Replacements in a minibinder against an aryl-sulfate sulfotransferase

The target is an aryl-sulfate sulfotransferase from an unclassified Hyphomicrobium, possibly a single domain of it.

Target sequence: MSRPVKRSFSLRGHQTSISLEQPFWDALKDAAEKEGKTPAAIVAEIDEARGDSGLSGAVRMWILDYFRRRRALEDYNGGNRD

Starting minibinder sequence: SEEERRLGIEVFGIAAEHLASRFSKEEREKALKMFLEIMENQPELGGLILQLFYDYAEAIKKGEATEEDDEFIAQVFNFLLRQAQ

Every structure and every verdict on binding here comes from computation, not measurement.

The starting sequence serves as the working design until a mutant improves on it. Its Glu44, in helix 3, lies against target Phe67 and forms a salt bridge with target Arg70. What does p.Glu44Ile predict for target engagement?

Prediction: Probably stronger engagement, so the replacement is kept. Ile44 retains the Phe67 contact without the salt bridge, while binder Leu45 and Leu48 lose touch with that ring. A nonpolar neighbour for Phe67 seems to be worth more than the charge pair.

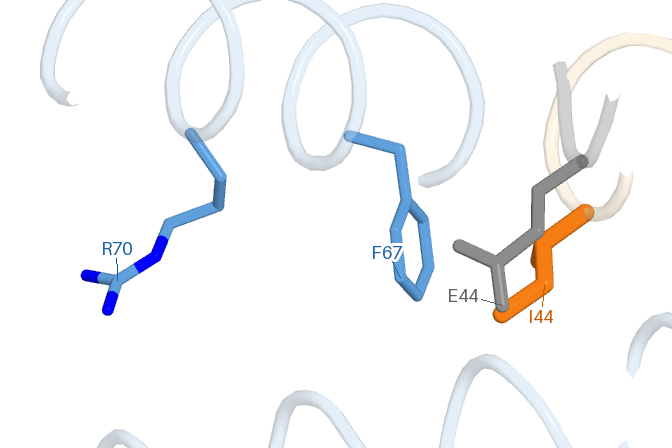
The p.Glu44Ile replacement beside target Phe67 and Arg70, with the old side chain gray, the new one orange and target residues blue. Dashes in these pictures mark polar contacts in a single prediction; the text follows the consensus of the predictions, so the two can differ.

Binder Phe72, in helix 4, rests on target Gly57, Arg60 and Met61. Is the p.Phe72Tyr mutant predicted to bind more poorly than the working design?

Prediction: Yes, it is a poorer binder, and Phe72 stays. Tyrosine only grazes target Arg60 and Met61. Its added hydroxyl is probably hard to accommodate so close to the target helix.

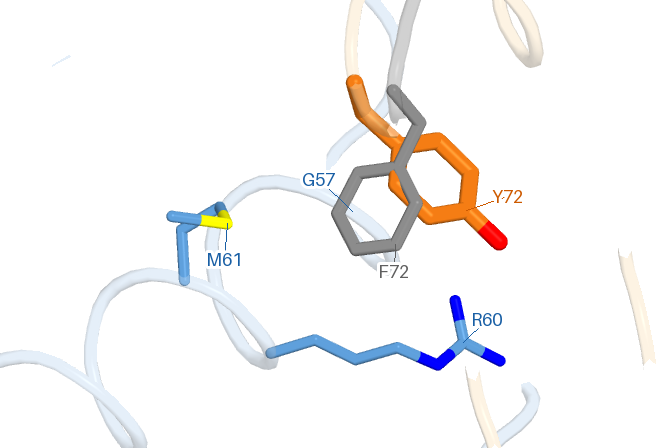
The p.Phe72Tyr replacement with target Gly57, Arg60 and Met61.

Binder Gln42, in the loop before helix 3, touches target Arg71. Does p.Gln42Glu leave predicted binding unchanged?

Prediction: No, binding goes up, and Glu42 joins Ile44 in the working design. Glutamate keeps the Arg71 contact and also reaches target Arg68, forming a salt bridge. It is nearly the shape of glutamine, so the gain likely comes from placing negative charge beside these arginines.

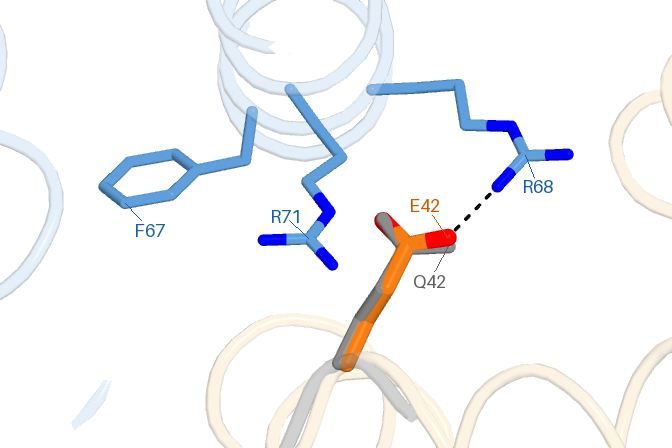
The p.Gln42Glu replacement with target Phe67, Arg68 and Arg71.

Binder Asp55, in helix 3, sits close to the like charge of target Glu21. Is the p.Asp55Leu version expected to be a better binder than the working design?

Prediction: No, it is a poorer binder and is set aside. Leucine lies against Glu21, and binder Gln51 gains contact with target Pro23. The repulsion is gone, but covering a carboxylate with a side chain that cannot hydrogen bond may cost more than that saves.

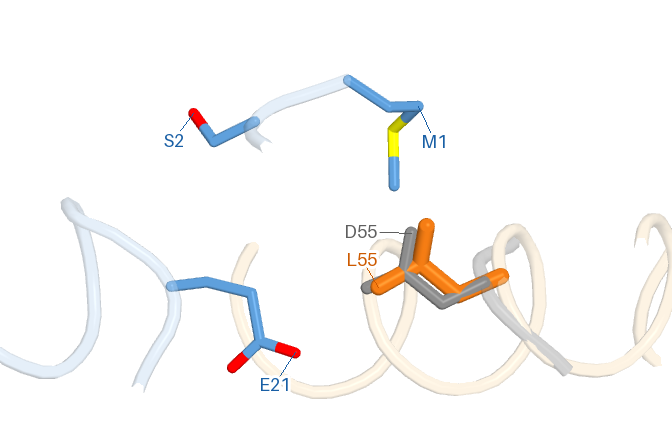
The p.Asp55Leu replacement with target Met1, Ser2 and Glu21.

Binder Val76, in helix 4, only brushes target Met61. Does p.Val76Phe reduce the computed affinity?

Prediction: Yes, affinity seems to fall sharply, and Val76 stays. The mutant cannot be placed on the target with confidence, so its contacts are unknown. One possibility is that the ring is too large for the space and disrupts the surrounding fit.

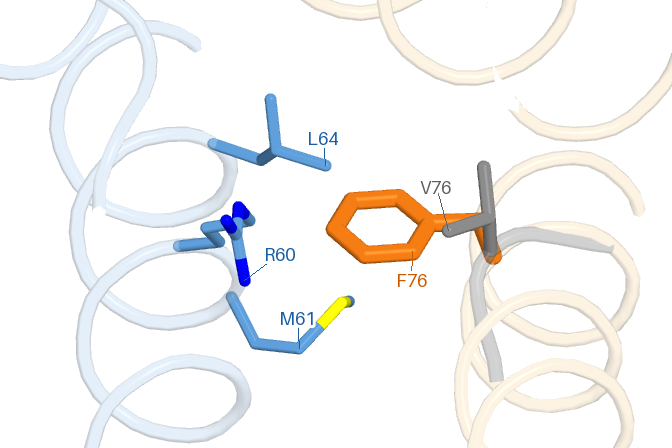
The p.Val76Phe mutant laid onto the earlier design's pose, with target Arg60, Met61 and Leu64.

Binder Leu52, in helix 3, meets the ring of target Phe24. Predict the consequence of p.Leu52Ile for target engagement.

Prediction: Probably much weaker engagement, so Leu52 remains. Isoleucine still touches Phe24, and binder Leu45 regains target Phe67, so the contacts do not explain the drop. Isoleucine branches next to the backbone, which may suit this helix or its fit against the target less well.

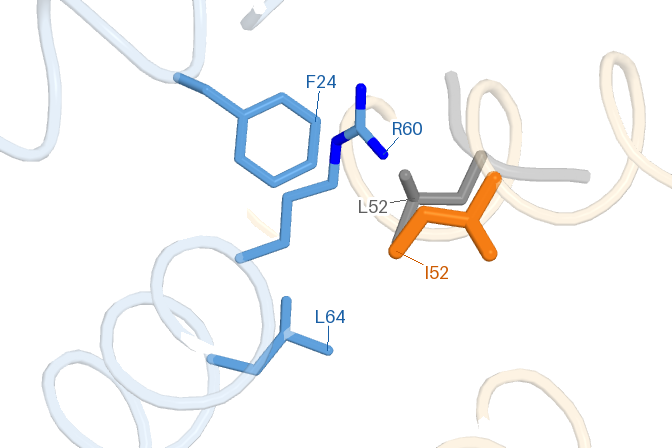
The p.Leu52Ile replacement with target Phe24, Arg60 and Leu64.

Binder Tyr54, in helix 3, lies against Met1 at the target's N terminus. Is p.Tyr54Phe a poorer binder in the model than the working design?

Prediction: No, it is an equivalent binder, and Tyr54 is retained. Phenylalanine makes the same Met1 contact, suggesting that the hydroxyl adds little.

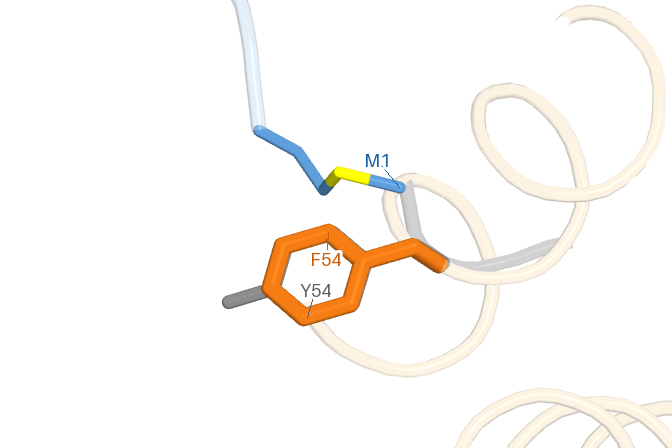
The p.Tyr54Phe replacement with target Met1.

The working design still has Asp55 near the negative charge of target Glu21. Does p.Asp55Asn leave modelled binding unchanged?

Prediction: No, binding goes up greatly, and Asn55 is carried forward with Glu42 and Ile44. Asparagine hydrogen bonds to Glu21 and to the backbone of target Ser2. Leucine also removed the charge yet fared worse, so the benefit probably depends on a neutral, polar group that can pair with these loop residues.

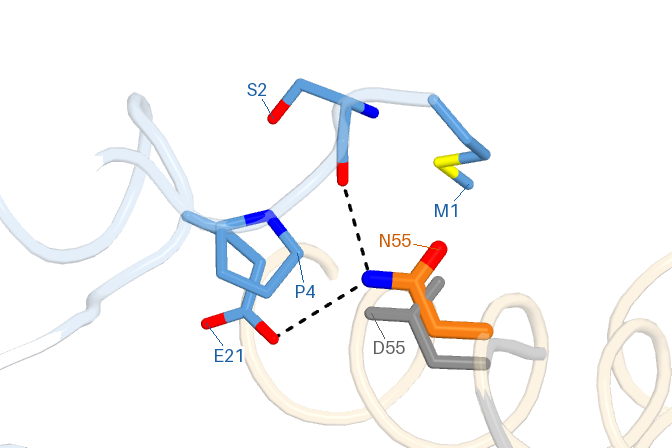
The p.Asp55Asn replacement with target Met1, Ser2, Pro4 and Glu21.

Binder Phe72 continues to cover target Gly57, Arg60 and Met61. Is the p.Phe72Leu version predicted to bind better than the working design?

Prediction: No, they are on par, and Phe72 stays. Leucine holds Arg60 and Met61 but not Gly57, while binder Gln75 picks up Met61. Taken with the tyrosine mutant, this suggests that the site prefers a nonpolar side chain but does not require a ring.

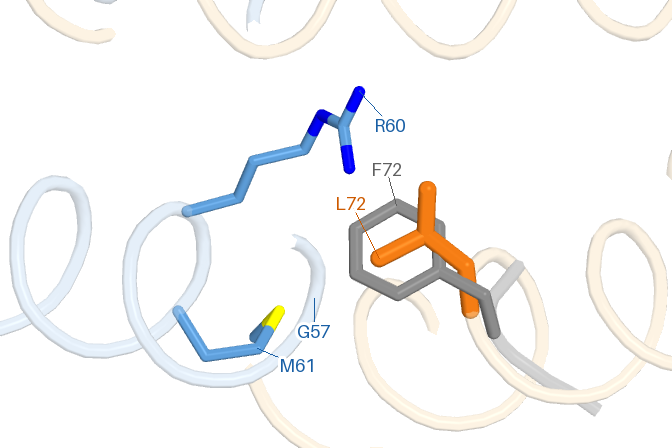
The p.Phe72Leu replacement with target Gly57, Arg60 and Met61.

Binder Ala59, in helix 3, has no lasting contact with the target. Does p.Ala59Lys reduce predicted affinity?

Prediction: No, affinity seems steady, and the replacement is not adopted. Lysine finds no consistent partner on the target either, which probably explains why its length and charge make no difference.

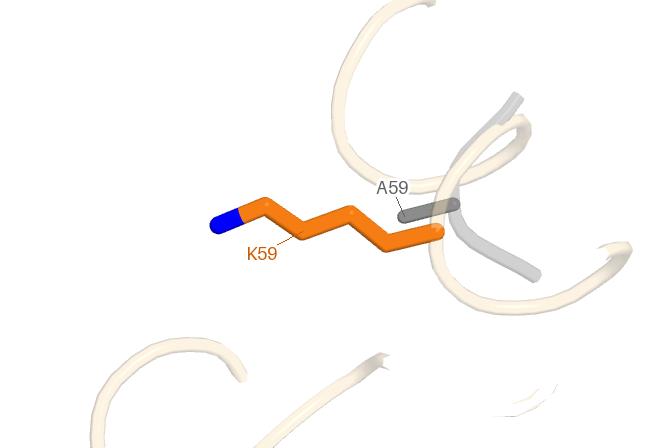
The p.Ala59Lys replacement, with no target residue near enough to be drawn.

Binder Ile44 sits against target Phe67. Predict the effect of p.Ile44Leu on target engagement.

Prediction: Probably no change in engagement, so Ile44 remains. Leucine touches the same ring. This contact appears to depend on nonpolar surface more than on where the side chain branches.

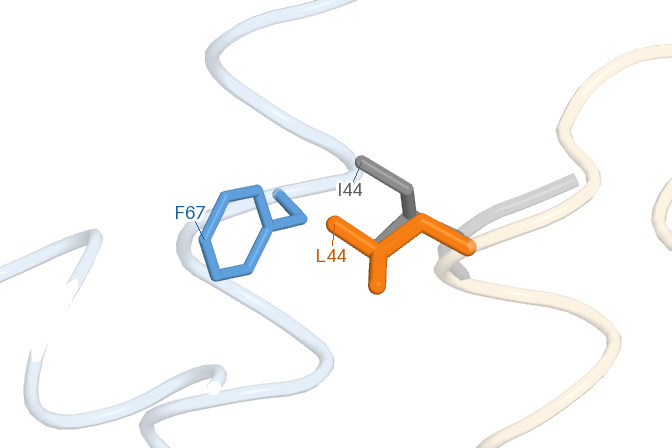
The p.Ile44Leu replacement with target Phe67.

Binder Leu7, in helix 1, has only a glancing contact with target Met1. Is the p.Leu7Ile mutant computed to be a poorer binder than the working design?

Prediction: No, it binds about equally, and Leu7 stays. Isoleucine has no consistent target contact, so the original touch on Met1 probably contributes little.

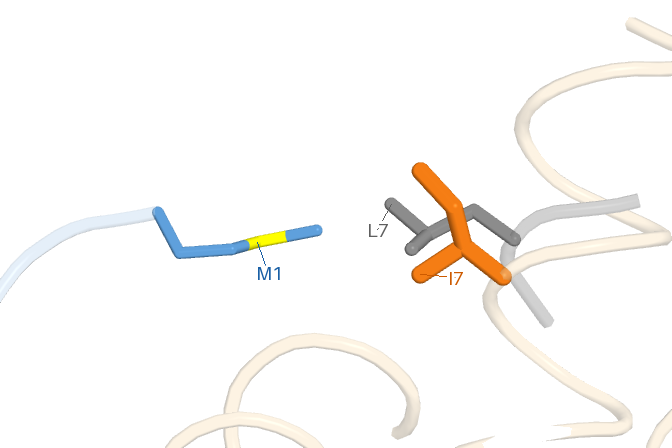
The p.Leu7Ile replacement with target Met1.

Binder Leu48, in helix 3, nestles among target Pro23, Phe24, Ala27 and Leu64. Does p.Leu48Thr leave predicted binding as it is?

Prediction: No, binding goes down steeply, and Leu48 is kept. Threonine reaches only Phe24. Binder Glu42 and Leu45 also stop packing against target Arg68, although binder Gln75 gains target Met61. A short, polar side chain likely leaves this hydrophobic patch underfilled and unsettles neighbouring contacts.

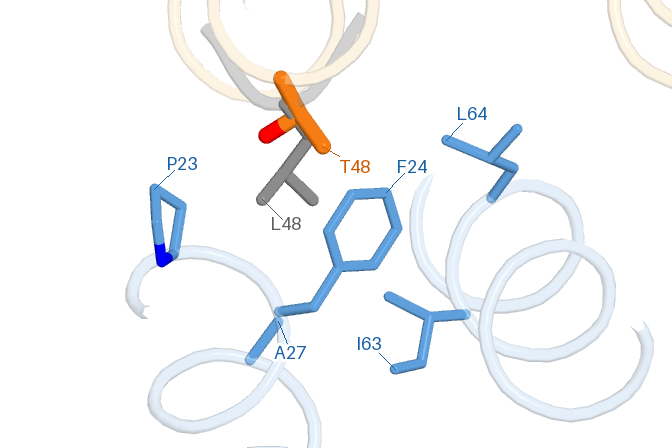
The p.Leu48Thr replacement with target Pro23, Phe24, Ala27, Ile63 and Leu64.

Binder Leu45, in helix 3, spans target Leu64, Phe67 and Arg68. Is the p.Leu45Ile version expected to bind better than the working design?

Prediction: No, it is a poorer binder and is dropped. Isoleucine keeps Phe67 and Arg68 but misses Leu64, and binder Ile44 loses Phe67. The two side chains are equal in size, so leucine's shape is the likely advantage along this target helix.

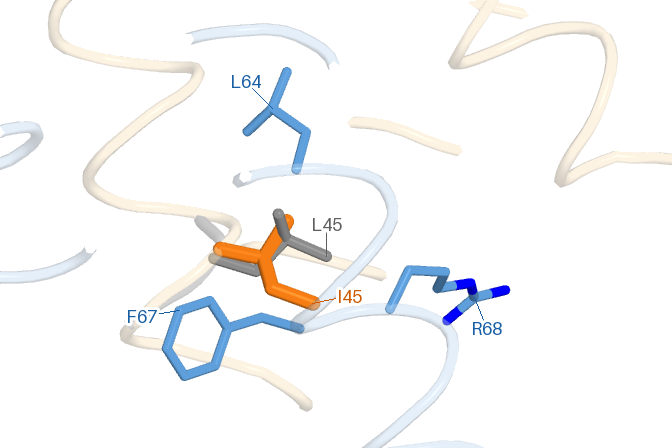
The p.Leu45Ile replacement with target Leu64, Phe67 and Arg68.

Binder Ile44 has target Phe67 as its partner. Does p.Ile44Val lower the modelled affinity?

Prediction: No, affinity seems steady, and Ile44 stays. Valine still reaches Phe67. Binder Lys62 is no longer close to the like charge of target Arg3, with no evident net benefit. Even a small aliphatic side chain appears sufficient at binder position 44.

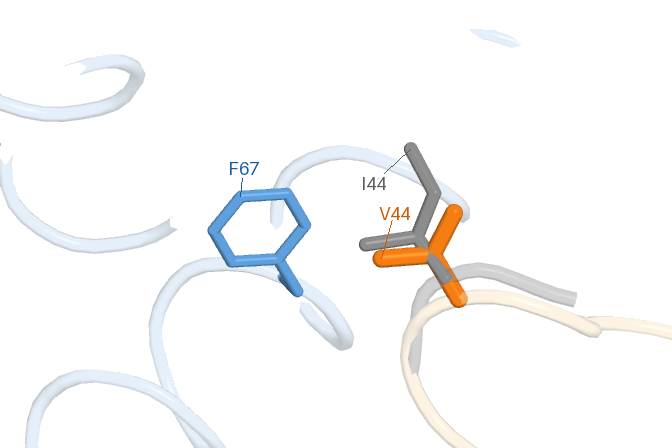
The p.Ile44Val replacement with target Phe67.

Binder Phe79, in helix 4, lies across target Met61, Leu64, Asp65 and Arg68. Predict how p.Phe79Met affects target engagement.

Prediction: Probably weaker engagement, so Phe79 remains. Methionine touches only Leu64. Binder Glu42 loses its packing and salt bridge with Arg68, and binder Ile49 loses Leu64; a new hydrogen bond from binder Gln51 to target Ser2 does not compensate. The broad ring probably covers this surface better and may help hold Arg68 in position.

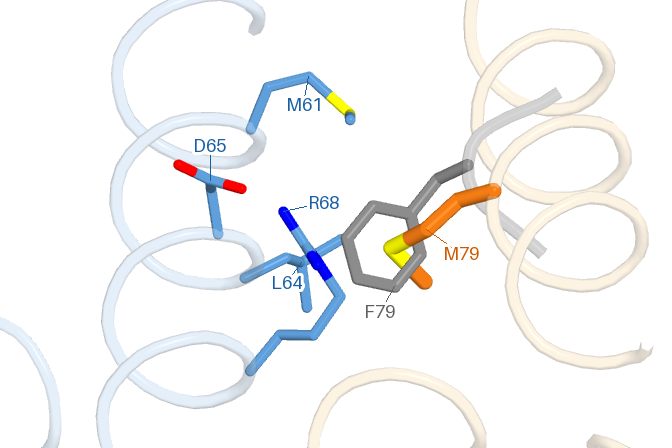
The p.Phe79Met replacement with target Met61, Leu64, Asp65 and Arg68.

Binder Leu52 still rests on target Phe24. Is p.Leu52Val predicted to be a poorer binder than the working design?

Prediction: Yes, a poorer binder, and Leu52 stays. Valine keeps the Phe24 contact and binder Gln75 gains target Met61, so again the contacts offer no explanation. Valine and isoleucine both branch next to the backbone, which suggests that this shape is unwelcome here.

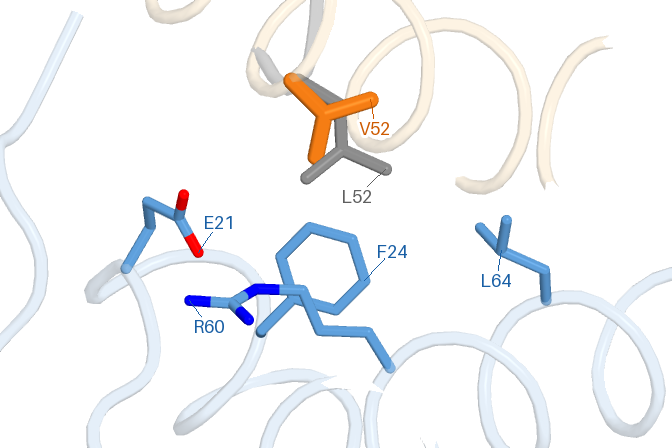
The p.Leu52Val replacement with target Glu21, Phe24, Arg60 and Leu64.

Binder Gln51, in helix 3, touches target Met1, Ser2 and Glu21 and hydrogen bonds to the Ser2 backbone. Does p.Gln51Asp leave computed binding unchanged?

Prediction: No, binding goes down, and Gln51 is retained. Aspartate keeps the backbone hydrogen bond but packs only against Met1, and it brings negative charge close to Glu21. Binder Asn55 also loses its hydrogen bond to Glu21. Repulsion and shorter reach probably both contribute.

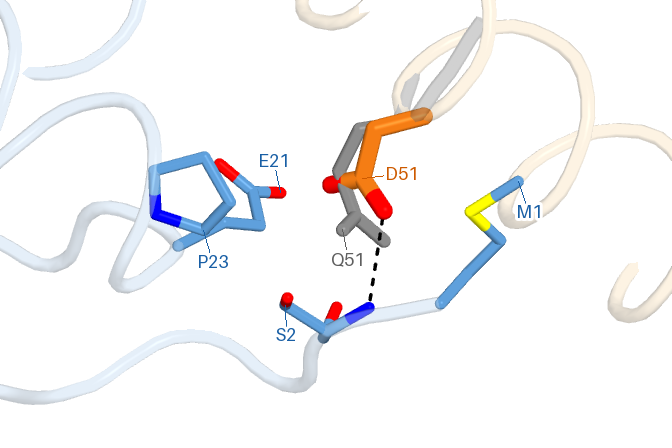
The p.Gln51Asp replacement with target Met1, Ser2, Glu21 and Pro23.

The best design overall carries p.Gln42Glu, p.Glu44Ile and p.Asp55Asn. It is predicted to bind far better than the starting design, and its interface is modelled with confidence.

Final sequence: SEEERRLGIEVFGIAAEHLASRFSKEEREKALKMFLEIMENEPILGGLILQLFYNYAEAIKKGEATEEDDEFIAQVFNFLLRQAQ

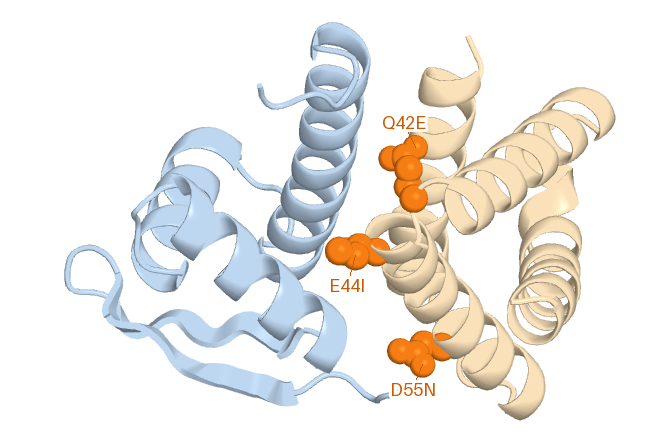
The final complex, with the target pale blue, the binder pale orange and the side chains that differ from the start shown as orange spheres.

The predictions favor a hydrophobic centre built from binder helices 3 and 4. Leucines at binder positions 45, 48 and 52 cover the target surface around Phe24, Leu64 and Phe67, and binder Phe79 spans target Met61, Leu64, Asp65 and Arg68. Shape matters here, since none of the smaller or differently branched replacements matches the original. The edges are more forgiving: binder position 44 accepts isoleucine, leucine or valine, position 72 phenylalanine or leucine, and position 54 tyrosine or phenylalanine. The replacements at binder positions 7 and 59 make little difference.

Around that centre, the predictions favor polar groups matched to their partners: glutamate at binder position 42 for target Arg68 and Arg71, and the neutral amides of binder Gln51 and Asn55 for target Ser2 and Glu21. They argue against negative charge near target Glu21 and, in the binder, against leucine at position 55, tyrosine at 72, a bulky ring at 76, and side chains that branch next to the backbone at 45, 48 and 52.